# Engineering a nanobody against ribonuclease VapC

The target is ribonuclease VapC from Actinomycetota.

Target sequence: MTTAAQTRPVLVDTNVASYMLVRSGEQRALWSEHLLGRVLVIAVQTRVELLALPLTNNWGERKANRLVETLEGLPVVPVDVEVQQRYVALSAWGRRTGHAIGQPAQVADRWIAATALAHDLELATQDGHFDGIPDLKRLPAV

Starting nanobody, numbered sequentially along its chain: QVQLQESGGGLVQPGGSLRLSCAASGTTLSRNSNGWYRQAPGKERELVASIFPGNVTNYAESVEGRFTISRDNVKNTLYLQMNSLKPEDTAMYYCRDRYTGSWGQGTQVTVSS

The predicted pose of the binder on its target:
């Protein structure tokens, strides 16, 4: 068992967070093992997307309340001035280079990438939209 | 108005320790993300350590295991404990309140024989 002082936080994207917190099955087991012992954090964007699930899927009150309670224990990385600056830079860079992260449809992923970059956090994701972004640290794939 | 005042820098031998302080007024550090940054001569300012609400901390790879960021909510003060100092840690060190974007004026750390 490693000491808590040596555990670097990992930013999980919305899909990975969903696998670990909402869904079940093989993906949940794989990500739970892969992230064992790590402190998990999420972006504001991910928190909002997860909080929307009970409303968009008409969940019962008990299931919805359970998710809210779980999310209250999950640290959220705020949108501070450096996250904002990184978002702006990613938007410009993506448009200039044609990278997917600069596309209008990728606003959610752009906020998540900006959050990781602003705090130099490893990002746990399976989404290829994050590939090739300069300085973005990826947790090794499962 | 937000004011940040760093202190605790100085000259130290390799392997030594220093503790930097950043006293804040006009902002509440515990409610925001805060960071310590450094700028060595000829280099860009880089993030060294960050702390955000919930006391989650993260560190640059070059200082992991050697530096510890912390915050005293009563004194509204951000700290950086620096152990096992190396010559490459020589830099001007700055604290930043990341909600307002405010910087301190910096404190010099010099690690040399």
């Amino acid at each position: 068992m490693t000491t808590a002082a040596q555990t670097r936080p990992v930013l999980v994207d919305t899909n990975v967070a969903s696998y670990m917190l909402v869904r079940s099955g093989e993906q949940r087991a794989l990500w739970s093992e892969h992230l064992l012992g790590r402190v998990l954090v999420i972006a504001v964007q991910t928190r909002v997307e997860l909080l929307a699930l009970p409303l968009t899927n008409n969940w019962g009150e008990r299931k919805a309340n359970r998710l809210v309670e779980t999310l209250e224990g999950l640290p959220v990385v705020p949108v501070d001035v450096e996250v904002q600056q990184r978002y702006v830079a990613l938007s410009a860079w993506g448009r200039r280079t044609g990278h997917a992260i600069g596309q209008p449809a990728q606003v959610a992923d752009r906020w998540i990438a900006a959050t990781a970059l602003a705090h130099d956090l490893e990002l746990a994701t399976q989404d290829g939209h994050f590939d090739g972004i300069p300085d973005l640290k990826r947790l090794p794939a499962v | 108005q937000v004011q940040l005042q760093e202190s605790g820098g100085g000259l130290v031998q390799p392997g030594g320790s220093l503790r930097l302080s950043c006293a804040a007024s006009g902002t509440t550090l515990s409610r925001n993300s805060n960071g310590w940054y450094r700028q060595a001569p000829g280099k860009e300012r880089e993030l060294v350590a960050s702390i955000f609400p919930g006391n989650v901390t993260n560190y640059a790879e070059s200082v992991e295991g050697r530096f510890t960021i912390s915050r005293d909510n009563v004194k509204n003060t951000l700290y950086l404990q620096m152990n096992s100092l190396k010559p490459e840690d020589t830099a001007m060190y700055y604290c930043r309140d990341r909600y307002t974007g405010s910087w301190g004026q910096g404190t010099q750390v010099t690690v040399s024989s």

Every structure and binding outcome here is predicted from a modeled interface, not measured.

## CDR1 and CDR3 near target D80 and E82

The first design makes the substitution S33H in the binder's CDR1, where serine only grazes target P78, D80 and H119. Predicted affinity decreases sharply relative to the starting sequence, which remains the working design. The variant has no reliable modeled placement, perhaps because an imidazole ring needs more room than this site offers.

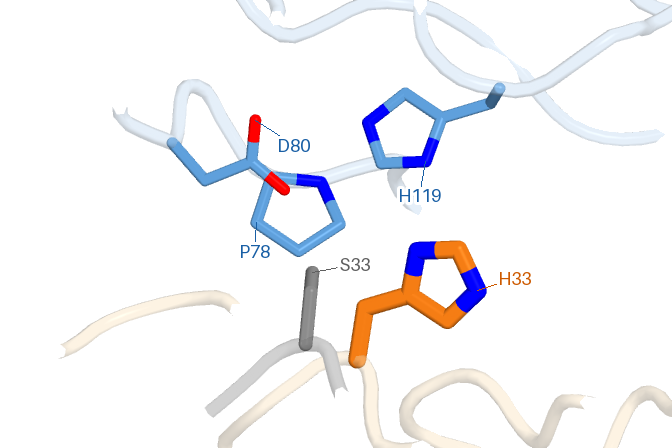
S33H beside target P78, D80 and H119, with the old side chain in gray, the new one in orange and target residues in blue. Throughout, dashed lines are the polar contacts of just the one model drawn; only those that persist from model to model count as bonds in the text.

R96G removes a CDR3 arginine that rests against target E82 and forms a salt bridge with it. Modeled affinity is greatly diminished versus the working design, and no dependable complex emerges. Losing the charge pair is a likely cause, though glycine may also loosen the backbone.

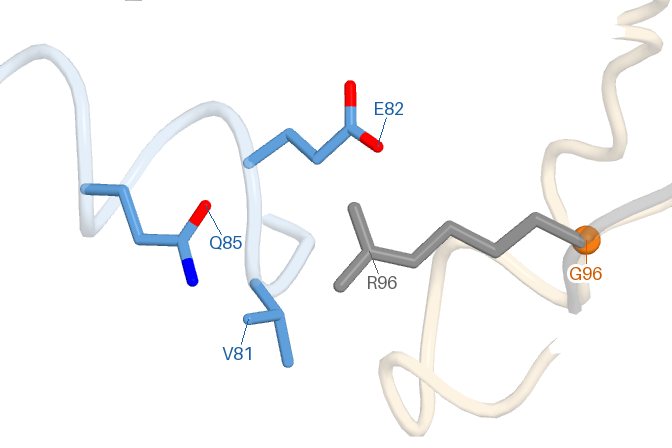
R96G with target V81, E82 and Q85.

S33F puts phenylalanine in place of the serine lying at the edge of target P78, D80 and H119. Put simply, the binder is predicted to stick far less tightly. Its position on the target is again uncertain. With a polar ring and a nonpolar ring faring alike, size is the probable obstacle.

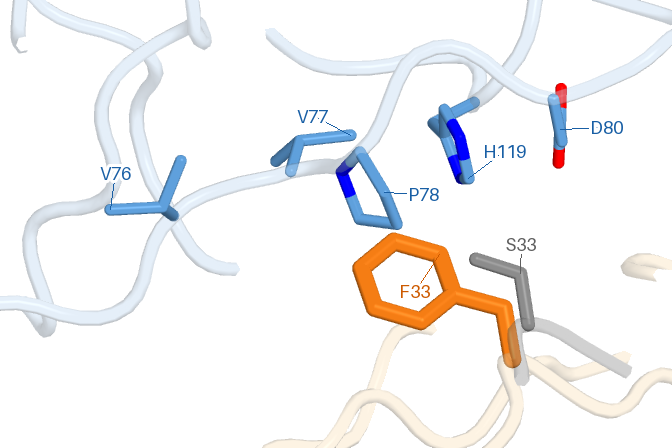
S33F with target V76, V77, P78, D80 and H119.

## CDR2 and CDR3 facing target R8 and H119

Y59T shortens a CDR2 residue that brushes target R8. The variant's predicted affinity increases, and it becomes the working design. Threonine makes equally faint contact with target R8, while binder R96 stops packing against target E82 but keeps its salt bridge. These contacts do not explain the gain.

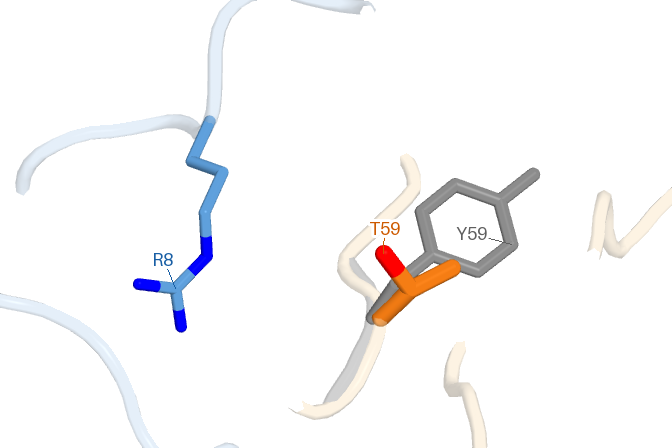
Y59T beside target R8.

R98G changes a CDR3 arginine that lies against target D80, E82 and H119 and forms salt bridges with both acids. It also hydrogen bonds to target H119 and the A118 backbone, and its own backbone pairs with that of target V81. Computed affinity is much lower than the working design's, with no trustworthy binding arrangement. Glycine presumably dismantles a network that depends on arginine's reach and charge.

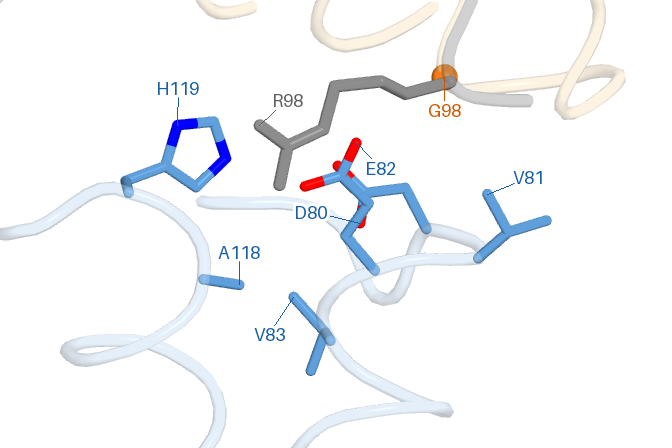
R98G laid onto the earlier design's pose, with target D80, V81, E82, A118 and H119.

F52L exchanges an aromatic CDR2 side chain, nestled against target V77, H119 and L121, for a branched aliphatic one. With this substitution, predicted affinity increases relative to the working design. Leucine retains only the packing against target V77, so the gain may reflect an easier fit, even with less contact. The working design now carries Y59T and F52L.

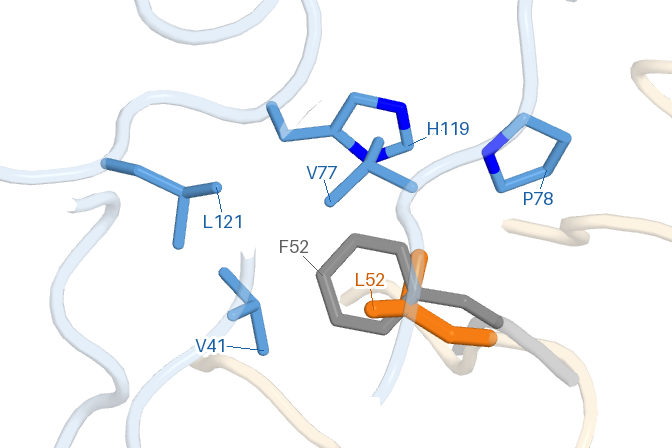
F52L among target V41, V77, P78, H119 and L121.

## Along the target from P78 to E82

R96Q replaces the binder arginine paired with target E82 by a neutral amide. Modeled affinity is diminished versus the working design. Glutamine touches target E82 and hydrogen bonds to it, but that glutamate loses its hydrogen bond and packing with binder Y37 and its salt bridge with binder R98. A neutral donor seems unable to replace the charge or keep the neighboring interactions in place.

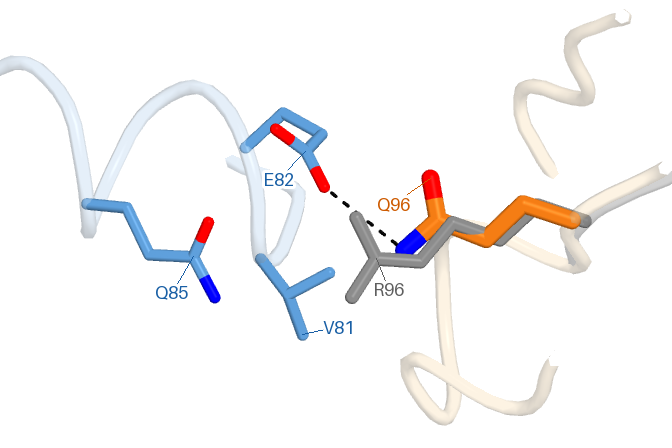
R96Q with target V81, E82 and Q85.

N32L puts a hydrophobic side chain where a CDR1 asparagine leans on target P78. The binder is expected to hold the target less tightly. Leucine meets the same proline, so the contacts offer no explanation; the site may simply suit a polar residue.

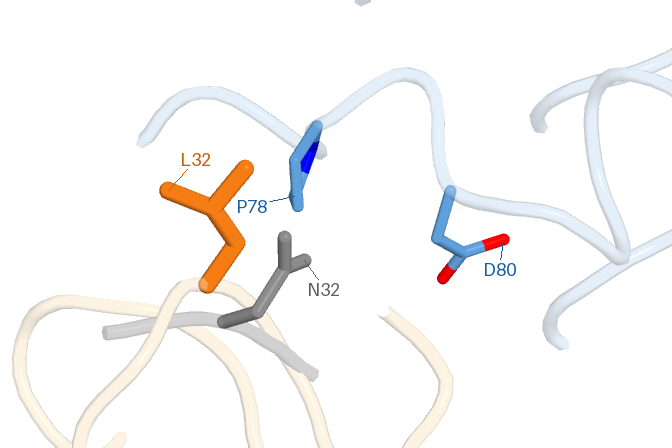
N32L near target P78 and D80.

R96Y trades the binder arginine that bridges to target E82 for tyrosine. The variant's predicted affinity decreases steeply. Tyrosine contacts target E82 and hydrogen bonds to it, yet binder Y37 loses its hold on that glutamate, and binder S33 loses a hydrogen bond that it makes to target D80 in the working design. A rigid ring probably adds crowding to the cost of the missing charge.

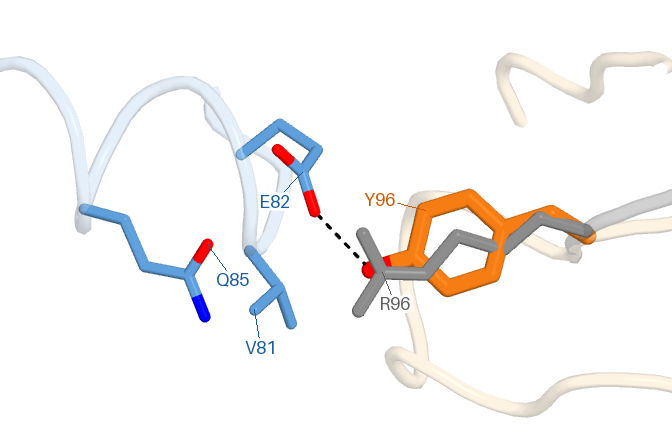
R96Y with target V81, E82 and Q85.

Y99W enlarges a CDR3 aromatic residue that only skims target V81. Computed affinity is similar to that of the working design, which stays unchanged. Tryptophan lightly touches target V79 and V81, and binder N58 loses a hydrogen bond to target R8. The ring appears too peripheral for its extra surface to matter.

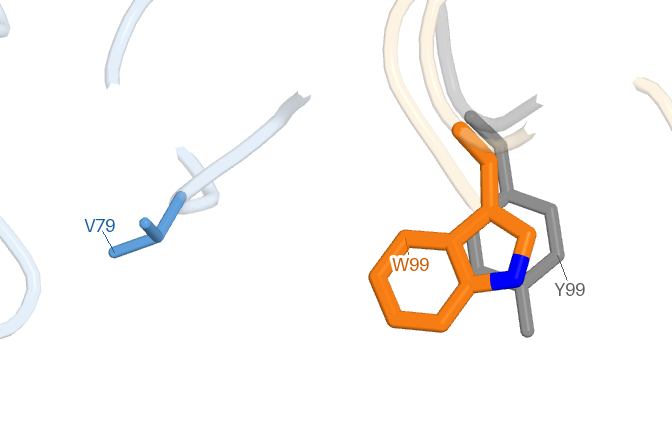
Y99W near target V79.

G101S adds a small side chain to a CDR3 glycine just within reach of target V81. Predicted affinity decreases relative to the working design. Serine now sits against that valine, while the hydrogen bond from binder S33 to target D80 disappears. Glycine's backbone freedom may be worth more here than the added contact.

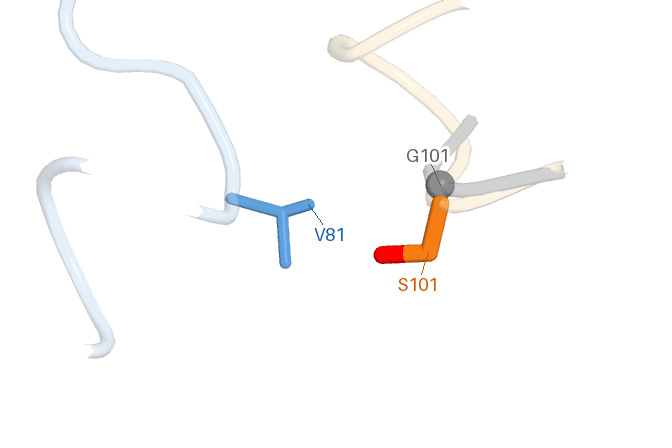
G101S beside target V81.

## The CDR2 face

L52Y introduces a phenol ring where the binder's leucine rests on target V77. In short, the binder is predicted to grip far less tightly. Tyrosine lies against target H119 and hydrogen bonds to it, but gives up target V77. A rigid ring with a polar tip probably fits this largely nonpolar patch poorly, which agrees with the earlier preference for leucine over phenylalanine.

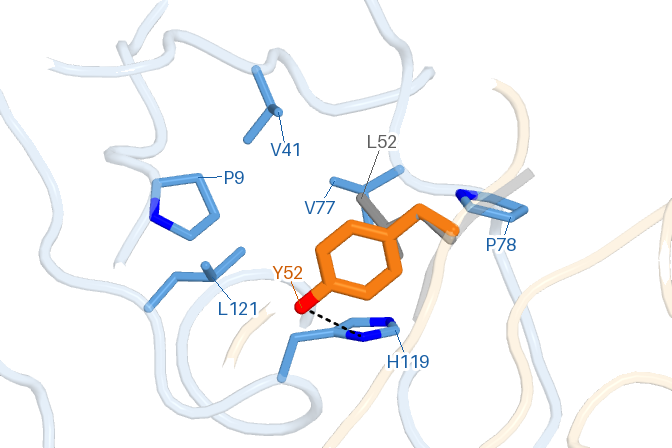
L52Y among target P9, V41, V77, P78, H119 and L121.

T59Y restores the original tyrosine at a binder position whose backbone now hydrogen bonds to target R8. The variant's modeled affinity decreases, so threonine stays. The backbone bond survives, while target R8 gains a salt bridge with binder E64 and loses its hydrogen bond with binder N58. Threonine is thus favored with either phenylalanine or leucine at binder position 52, although the contacts give no clear reason.

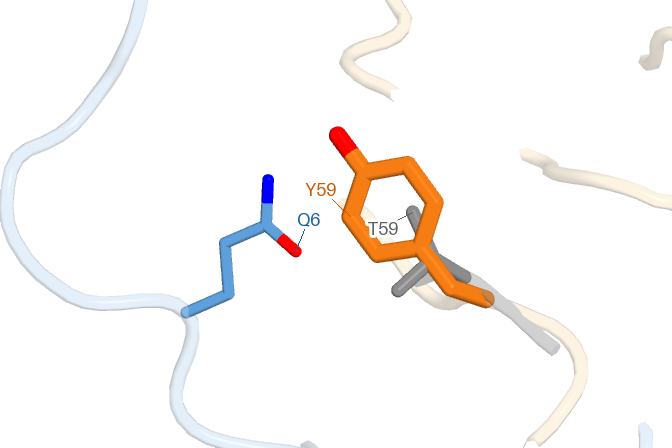
T59Y near target Q6.

V56L lengthens a CDR2 valine that fits against target P9, V39 and P75. Expected affinity is lower than the working design's. Leucine keeps only target P75, and binder S33 loses its hydrogen bond to target D80. Valine's compact, beta-branched shape likely matches this surface better, a reminder that a larger hydrophobic residue can end up touching less.

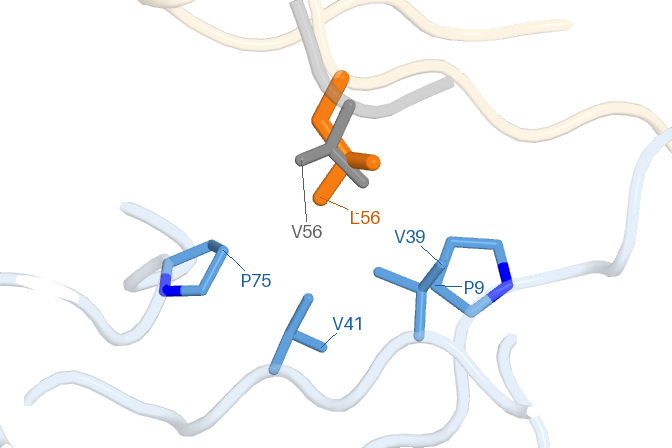
V56L with target P9, V39, V41 and P75.

## Around target H119 and V81

R98A trims to a methyl group the binder arginine that engages target D80, V81, E82, A118 and H119. Predicted affinity falls far below that of the working design, and the binder has no convincing placement. Alanine lacks glycine's unusual flexibility, so the two substitutions together point to the missing arginine side chain as the cause.

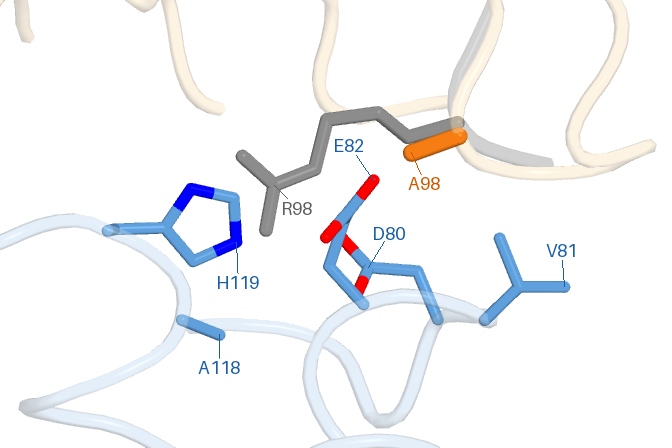
R98A with target D80, V81, E82, A118 and H119.

L52M swaps the binder leucine on target V77 for a longer, unbranched side chain. Modeled affinity improves, and the substitution joins the working design. Methionine reaches both V77 and H119 on the target, plausibly because it can bend to follow the surface. The benefit may be partly indirect, since binder T57 gains a hydrogen bond to target Q6 and binder E64 a salt bridge with target R8. Binder S33 loses its bond to target D80, which suggests that this bond is dispensable.

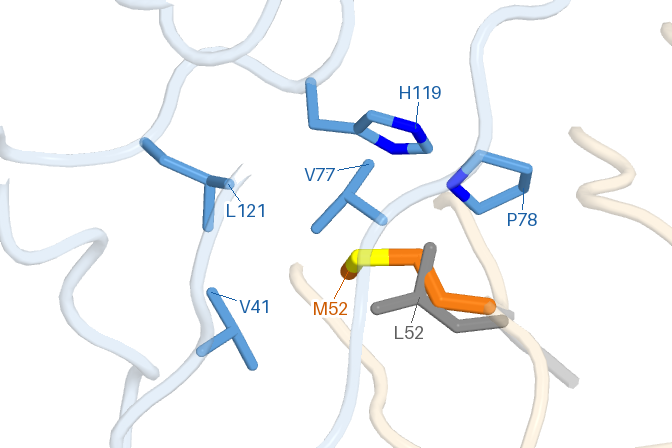
L52M among target V41, V77, P78, H119 and L121.

Y99F removes the hydroxyl from the CDR3 tyrosine at the fringe of target V81. The variant's predicted affinity is roughly maintained, and the working design keeps tyrosine. Phenylalanine makes the same glancing contact, while binder M52 also reaches target L121. The hydroxyl apparently contributes little.

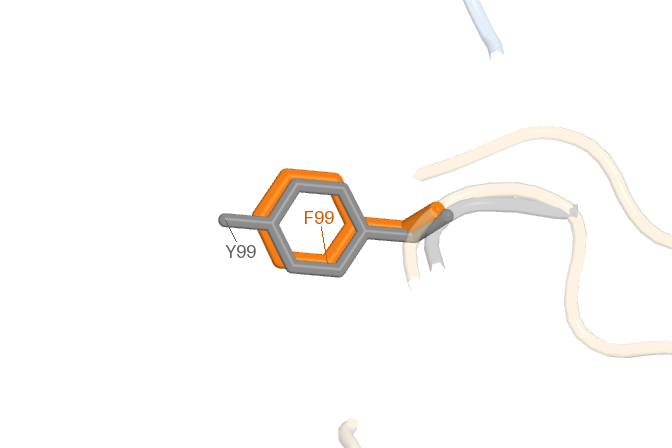
Y99F, with no target residue close enough to be drawn.

## The interface as a whole

The best design overall carries Y59T and F52M, the latter reached by way of leucine. It is predicted to bind far better than the starting nanobody, and its interface is modeled with confidence.

Final sequence: QVQLQESGGGLVQPGGSLRLSCAASGTTLSRNSNGWYRQAPGKERELVASIMPGNVTNTAESVEGRFTISRDNVKNTLYLQMNSLKPEDTAMYYCRDRYTGSWGQGTQVTVSS

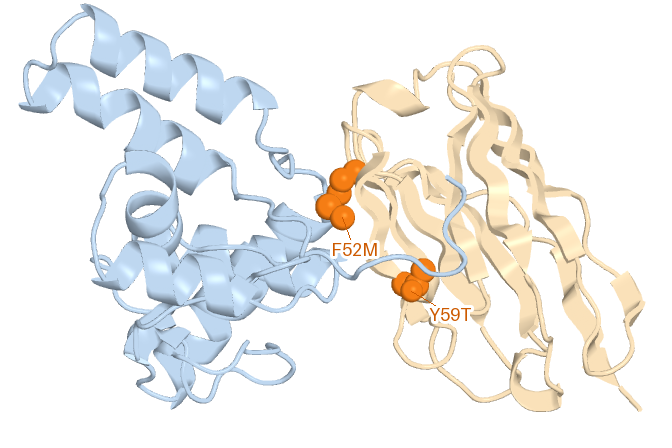
The final complex, with the target in pale blue, the binder in pale orange and side chains that differ from the start as orange spheres.

The predictions favor a binder that meets the target's acidic patch with arginines at positions 96 and 98. Binder R98 ties target D80 and E82 to the region around H119, while binder R96 and Y37 converge on target E82. On the nonpolar patch, the predictions favor a flexible, nonaromatic side chain at binder position 52, with methionine the best of those tried, and a compact valine at 56. Threonine is preferred to tyrosine at 59, for reasons that remain unclear. Binder L47, S50, P53 and N58 also line the modeled interface, but their roles are untested.

The changes to avoid in the binder, according to the predictions, are removing either arginine, placing rings at 33 or 52, putting leucine at 32 or 56, and replacing G101 with serine. Position 99 accepts each aromatic residue tried. Across these designs, matching charge and shape appears to matter more than adding a contact or a hydrogen bond.